Engineer: The surface this binder covers is a patch of helices, loops and a short stretch of strand on a bacterial protein annotated as polyketide cyclase / dehydrase and lipid transport.

The target sequence, possibly one domain of that protein, is: MGDCYNKIEIHSPISDVWNTISNFHDMTWATGVTINVSKVGDKEGTEIGAKRVINGAIHETLTNFDPEKFTFSYSIDHGSGPVSNFVRNYFVVVKLTSTESGTLVEWHSSFESDNDNDVKGFIYPMYSTLLSALKKTLS

The starting 77-residue minibinder is: SDTDEVLAAFMAGVAHIVLSVADEASSEKKAEEVMSKGYELAKKKRKEFLKEAPKMNKKEMEEFANKLLKELEKELQ

Backbone model:
Amino acid sequence: MGDCYNKIEIHSPISDVWNTISNFHDMTWATGVTINVSKVGDKEGTEIGAKRVINGAIHETLTNFDPEKFTFSYSIDHGSGPVSNFVRNYFVVVKLTSTESGTLVEWHSSFESDNDNDVKGFIYPMYSTLLSALKKTLS
Amino acid sequence: SDTDEVLAAFMAGVAHIVLSVADEASSEKKAEEVMSKGYELAKKKRKEFLKEAPKMNKKEMEEFANKLLKELEKELQ
Repeated sequence: MGDCYNKIEIHSPISDVWNTISNFHDMTWATGVTINVSKVGDKEGTEIGAKRVINGAIHETLTNFDPEKFTFSYSIDHGSGPVSNFVRNYFVVVKLTSTESGTLVEWHSSFESDNDNDVKGFIYPMYSTLLSALKKTLS
Repeated sequence: SDTDEVLAAFMAGVAHIVLSVADEASSEKKAEEVMSKGYELAKKKRKEFLKEAPKMNKKEMEEFANKLLKELEKELQ
């Protein structure tokens, strides 16, 4: 079982951060990162079961959404896309917590792989860059 | 450290290239192949960077990282 943990402090109220990131079909906040999101199916980006395709290759499904606890979770669809060649059972939990100076954003990745350190070496910088883009957008 | 800073920017560049090439692919199957190959190349280039970085100042590290990004892009296409 492999896992990866990313975090960032954003100097904005938790409601502003949540409103920015909580739509599964809207990653326009990731400025300077090449992320293209396509909506799949009829569900909206705040409904469990919402599906998206990232950069034409990665099929993901929203598996949990709790706006009262400021958390959502998603997974890579089984048997879909390139990540099945190096990760299995990949899922993410995103959680926001109010702090005295703003919002703590936590991004937990969980997976199975043949070499967890190699996967972490790829995933950790990607999510660090993504979180830095979020902070810049909300600055 | 200077190495950590340059590595972070380098890996962001890697992600950008891999995602961009995948987005330009003519089919989902080809995009999936790009992502898989991109991961293997990213692993290789990260190891190359970390092996050579101790021998370099910050400017040299940045130039080397840019060279590795160009190589990755060429190999990925």

Analyst: Two binder helices lie against that patch. All structures and outcomes here are computed, so experiments might show something different.

Engineer: In the binder's first helix, Met11 rests against target Phe122 and Pro125. Would M11L be worth keeping for binding?

Analyst: No, predicted binding declines against the starting design, which is our reference until another beats it. The variant has no reliable placement on the target. Leucine is also hydrophobic, but shorter and branched, so the site may need methionine's reach and flexibility.

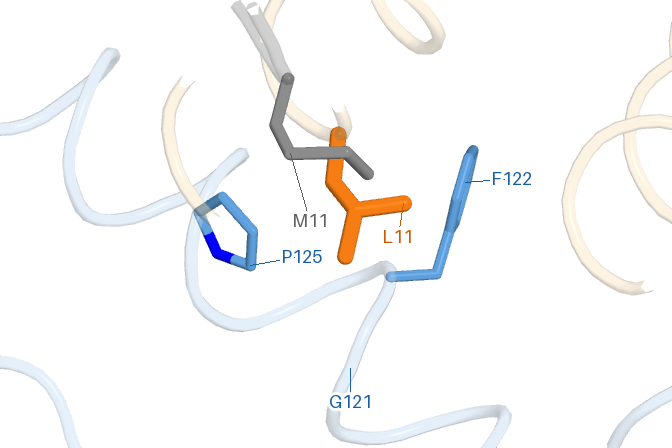
M11L is shown with the old side chain in gray, the new one in orange, and target Gly121, Phe122 and Pro125 in blue. Here and below, any dashes link polar atoms that lie close in one sampled model; the text goes by what most predictions agree on, which may be fewer bonds.

Engineer: Binder Ala8 has no steady contact, while Glu28, in the second helix, lies against target His59 and hydrogen-bonds to it. With A8S and E28L, would binding get stronger?

Analyst: No, it is predicted to weaken, and the bound arrangement is uncertain. Leucine cannot make that hydrogen bond, and serine favors helices less than alanine does. Either could contribute.

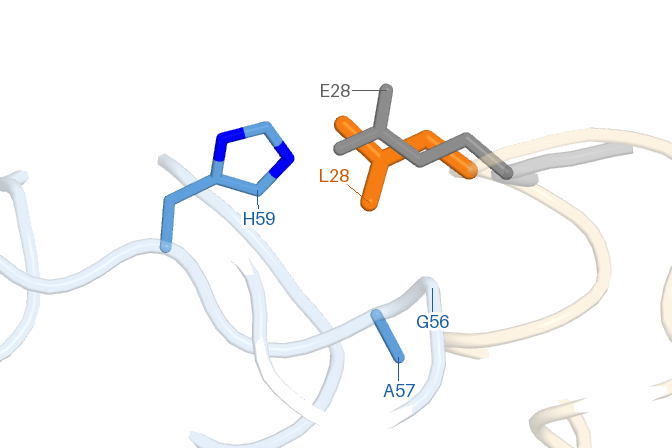
E28L is laid onto the reference pose beside target Gly56, Ala57 and His59.

Engineer: Binder Leu19 touches target Thr34 and Asn55, with a backbone hydrogen bond to the latter. What would you expect from L19T together with E28D, at the His59 contact?

Analyst: Probably weaker binding, with no dependable pose to inspect. Threonine offers less hydrophobic surface, and aspartate keeps the charge with less reach. Both may fall short of their partners, but their effects cannot be separated.

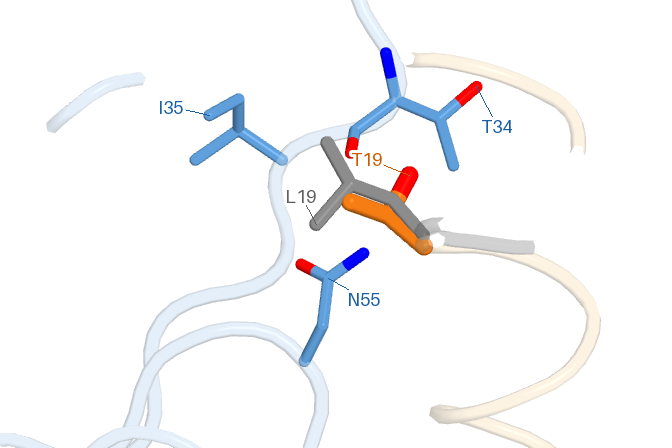
L19T is overlaid on the reference pose near target Thr34, Ile35 and Asn55.

Engineer: Binder Lys47, in the second helix, only grazes target Asp118. Is K47R tolerated without loss of affinity?

Analyst: Yes, predicted affinity is about the same. Arginine makes no lasting contact, so this looks like an exchange of positive side chains at the margin. The reference stays.

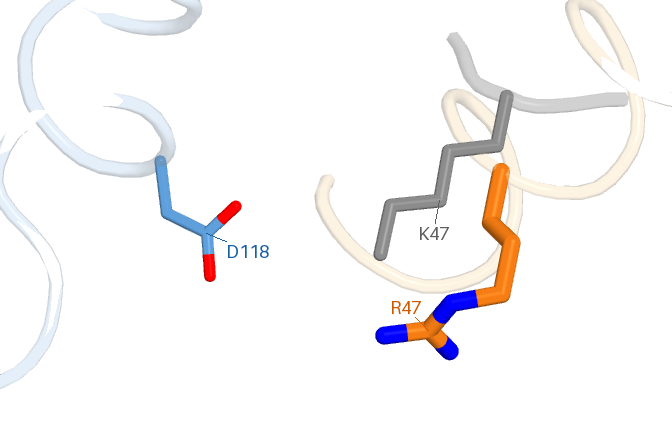
K47R is shown with target Asp118.

Engineer: L19P changes the binder leucine beside target Thr34 and Asn55, and R46H changes an arginine resting on target Gly121. Does the pair reduce affinity?

Analyst: Yes, in the prediction, and no clear binding mode emerges. Proline lacks the backbone amide hydrogen a helix uses and could distort the first helix. Histidine's shorter reach might also cost something.

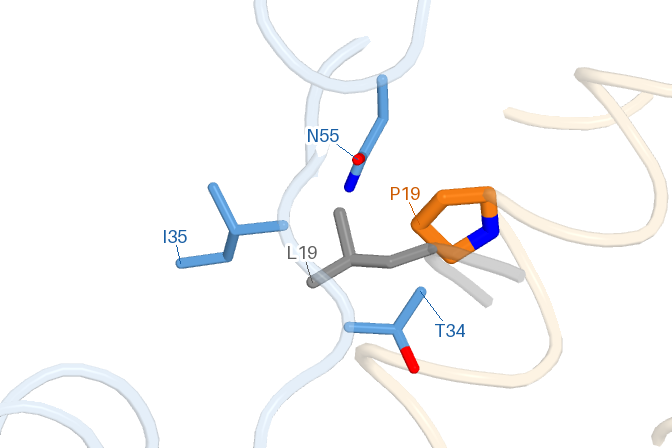
L19P is shown with target Thr34, Ile35 and Asn55.

Engineer: Binder Asp23 touches and hydrogen-bonds to target Asn36, and binder Ala31 sits against target Ala57. Would D23E with A31L be worth adopting?

Analyst: Not especially; computed binding barely changes, so neither is kept. Glu23 retains the bond and touches target Asn55, while Leu31 meets target Pro82. Binder Ala8 and Arg46 gain hydrogen bonds to target Thr129 and Gly121, but binder Leu19 loses its bond to Asn55 and Glu28 leaves His59. The gains and losses may cancel.

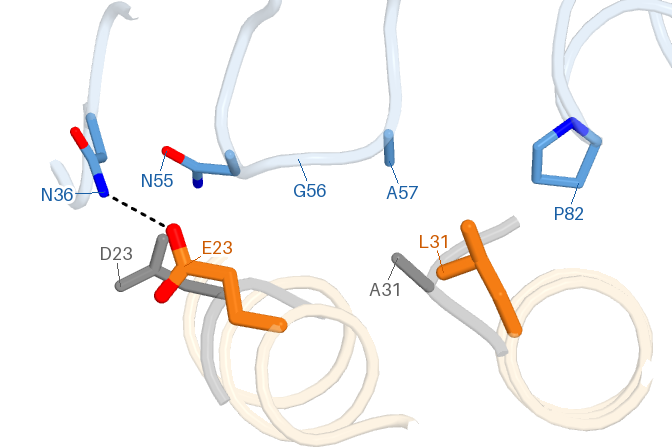
D23E and A31L are shown with target Asn36, Asn55, Gly56, Ala57 and Pro82.

Engineer: If the binder carried only L19S, at the contact with target Thr34 and Asn55, would it bind more strongly?

Analyst: No, it is expected to bind more weakly, and its placement is unreliable. This design isolates position 19. Small, polar serine probably cannot replace leucine's packing, which also fits the threonine and proline designs.

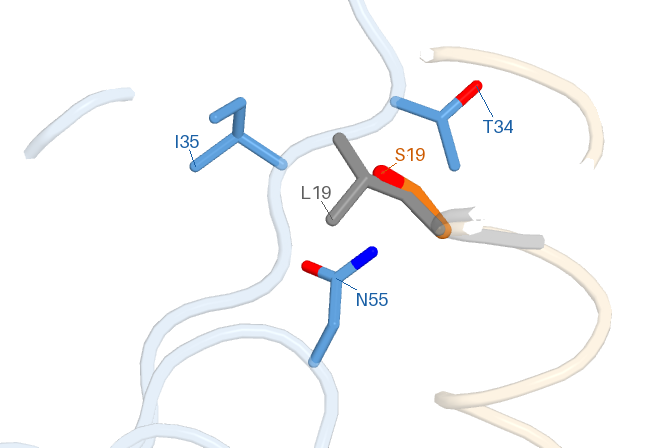
L19S is laid onto the reference pose beside target Thr34, Ile35 and Asn55.

Engineer: Binder Met11 lies on target Phe122 and Pro125, and binder Ala22 just brushes target Asn55. What should M11V with A22F do to binding?

Analyst: Probably weaken it, and the prediction offers no trustworthy pose. Valine, like leucine, lacks methionine's reach, though the bulky phenylalanine could also crowd the target loop.

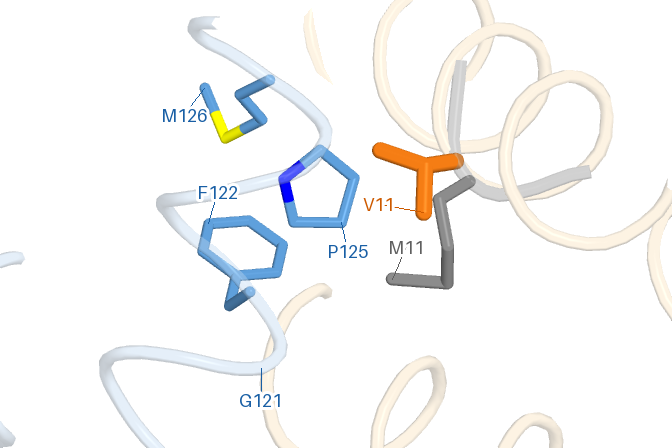
M11V is overlaid on the reference pose near target Gly121, Phe122, Pro125 and Met126.

Engineer: In the binder's second helix, Ala42 meets target Phe122 and Lys43 meets target Asp118. Are A42L and K43G tolerated together?

Analyst: No, modelled affinity drops, and the binder's position is uncertain. Leucine may be too large for alanine's space, while glycine removes a positive side chain near an acid and tends to loosen helices.

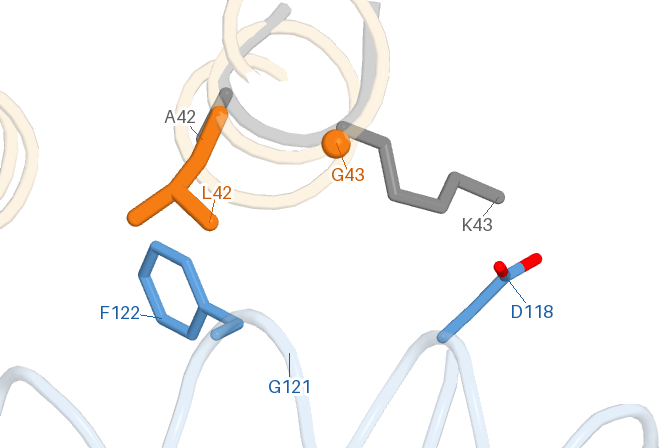
A42L and K43G are laid onto the reference pose with target Asp118, Gly121 and Phe122.

Engineer: Binder Ser20 skims target Thr34 and Asn55, and binder Asp23 bonds to target Asn36. Does S20K with D23A reduce affinity?

Analyst: No, it raises predicted affinity, and this design becomes the reference. Lys20 lies against Thr34, Ala23 against Asn55, and binder Ala31 reaches target Gly56. Binder Ala12 loses its packing with target Thr129, His16 its hydrogen bond to Thr34, and Leu19 its packing with Asn55. The contacts alone do not explain the gain. Both new residues favor helices more than the old ones, which may help, but neither can take sole credit.

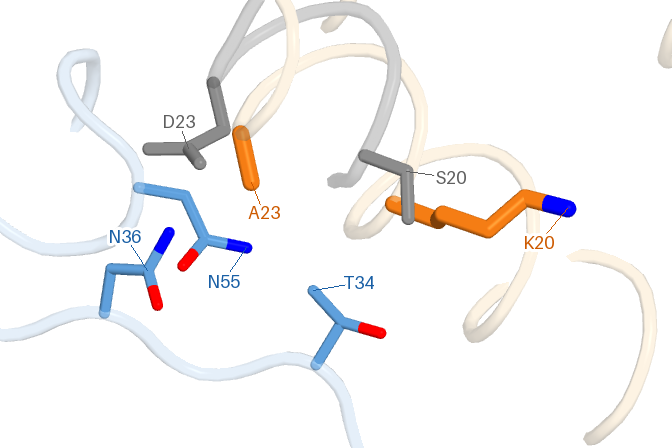
S20K and D23A are shown with target Thr34, Asn36 and Asn55.

Engineer: In this reference, binder Met11 touches target Pro125, and binder Lys43 touches target Asp118. Would M11T with K43L be worth keeping?

Analyst: No, predicted binding declines. Both replacements keep those partners, so the cause is not evident from the contacts. Threonine's smaller surface or the missing positive charge near Asp118 could matter.

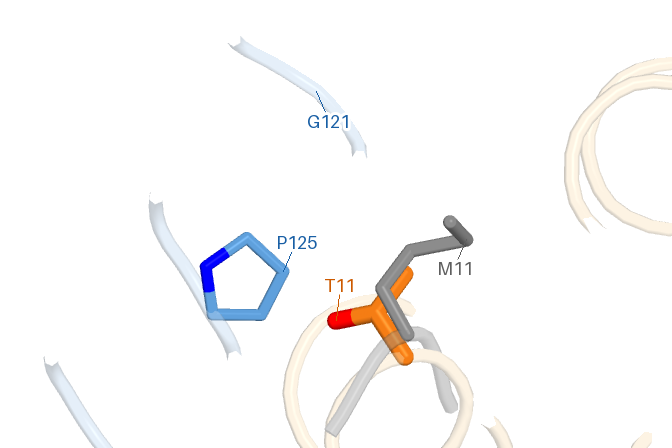
M11T is shown with target Gly121 and Pro125.

Engineer: Binder His16 now makes only glancing contact with target Gly32, Val33 and Thr34. Would H16R make binding stronger?

Analyst: Yes, much stronger by prediction, and it joins the reference. Arg16 hydrogen-bonds to the backbone of Gly32 and rests on target Thr129. Its length and hydrogen-bond donors probably let it span loop and helix. Elsewhere, binder Val18 meets target Met126, binder Met35 meets target Phe122, and binder Lys43 forms a salt bridge with Asp118, although Ala31 leaves Gly56. The whole binder may sit more snugly.

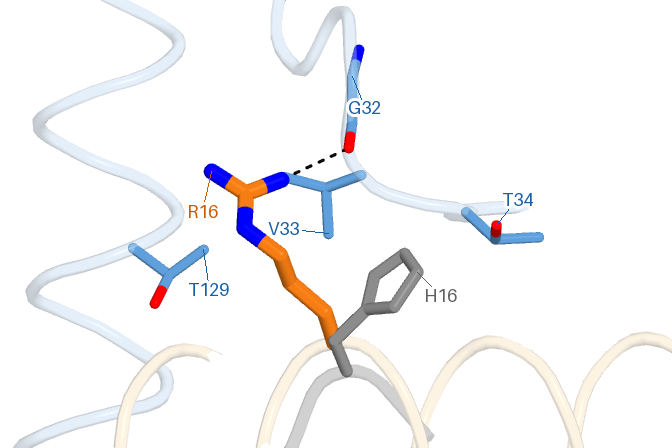
H16R is shown with target Gly32, Val33, Thr34 and Thr129.

Engineer: With binder Val18 against target Met126, what would you expect from V18A?

Analyst: Probably far weaker binding. Ala18 has no steady contact, and binder Glu32 and Met35 lose their packing with target Pro82 and Phe122, respectively. Valine's hydrophobic bulk may help seat both helices.

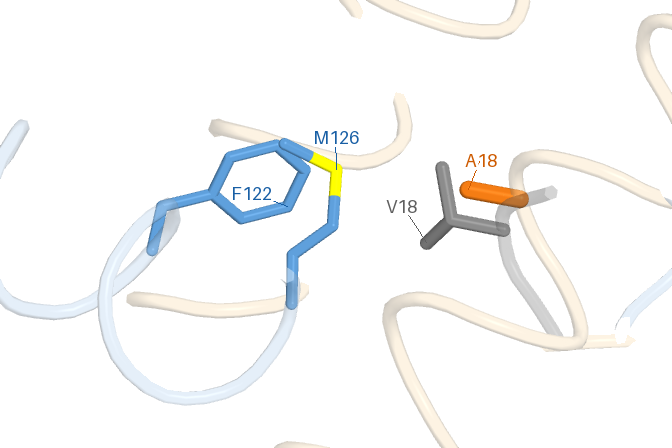
V18A is shown with target Phe122 and Met126.

Engineer: Binder Asp4, early in the first helix, has no consistent target partner. Is D4E tolerated?

Analyst: Yes, with computed affinity essentially unchanged. Glu4 finds no partner either and keeps the charge, which probably explains the indifference. The reference retains Asp4.

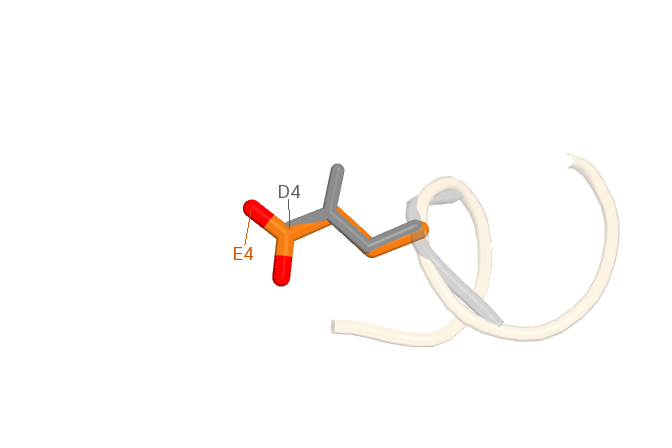
D4E is shown with no target residue close enough to draw.

Engineer: Binder Ala12 lightly brushes target Pro125 and Thr129. Does A12E reduce affinity?

Analyst: No, predicted affinity rises, and the substitution enters the reference. Glu12 lies along target Pro125, Ser128 and Thr129 and hydrogen-bonds to Ser128, so its length and polar tip seem to suit this helix. Binder Ala15 gains contact with Pro125, and Arg16 trades packing against Thr129 for a hydrogen bond. Val18 loses its Met126 contact, suggesting that this contact alone does not account for valine's value.

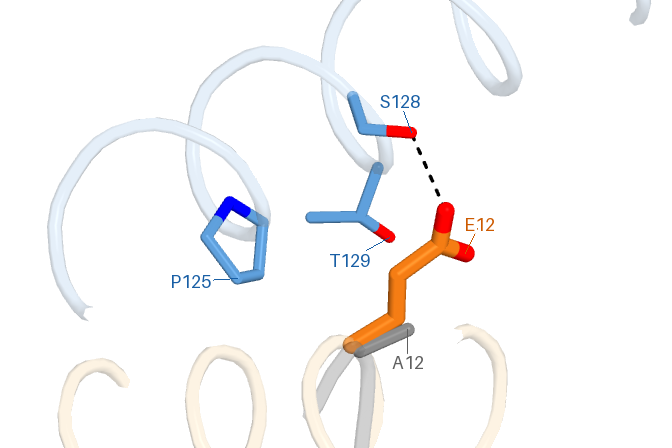
A12E is shown with target Pro125, Ser128 and Thr129.

Engineer: Binder Tyr39, in the second helix, nestles among target Phe86, Asp118, Val119 and Phe122. Would Y39Q be worth adopting?

Analyst: No, modelled binding declines. Gln39 still reaches the phenylalanines but loses Asp118 and Val119, and binder Ala15 leaves target Pro125. The broad aromatic ring probably fills this largely hydrophobic site better.

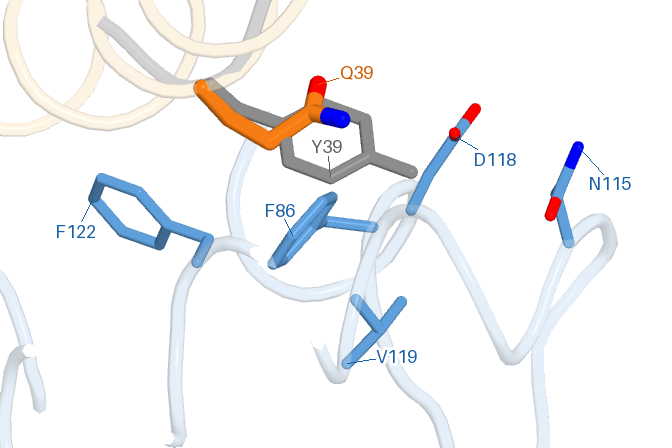
Y39Q is shown with target Phe86, Asn115, Asp118, Val119 and Phe122.

Engineer: Which design ranks highest overall?

Analyst: The one carrying A12E, H16R, S20K and D23A. It is predicted to bind far better than the start, with a confidently modelled interface.

Its sequence is: SDTDEVLAAFMEGVARIVLKVAAEASSEKKAEEVMSKGYELAKKKRKEFLKEAPKMNKKEMEEFANKLLKELEKELQ

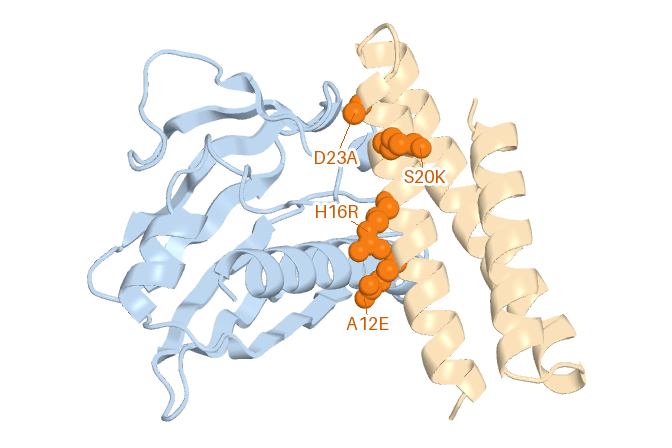
The whole final complex has the target in pale blue and the binder in pale orange, with side chains that differ from the start as orange spheres.

Engineer: What does this target want from a binder?

Analyst: On the binder's first helix, the predictions favor long hydrogen-bonding side chains facing target Ser128 and Thr129: glutamate at 12 and especially arginine at 16. Beside them, they favor hydrophobic Met11, Val18 and Leu19, the last lying against target Ile35 and Met126 in the final design. Lys20 and Ala23 are favored as a pair beside the target's loops.

On the second helix, they favor aromatic Tyr39 at the patch around target Phe86 and Phe122. The best design also keeps acidic Glu28 at target His59, small Ala42 at target Phe122 and positive Lys43 at target Asp118, though the evidence for these comes from paired substitutions. Binder Glu32, Met35 and Ser36 cover the region around target Pro82 and Asn85, but no design varies them.

The predictions argue against shortening the hydrophobic side chains at 11, 18 and 19 or replacing the ring at 39 with glutamine, and, less directly, against proline or glycine within the helices. Conservative swaps at peripheral positions 4 and 47 are expected to change little.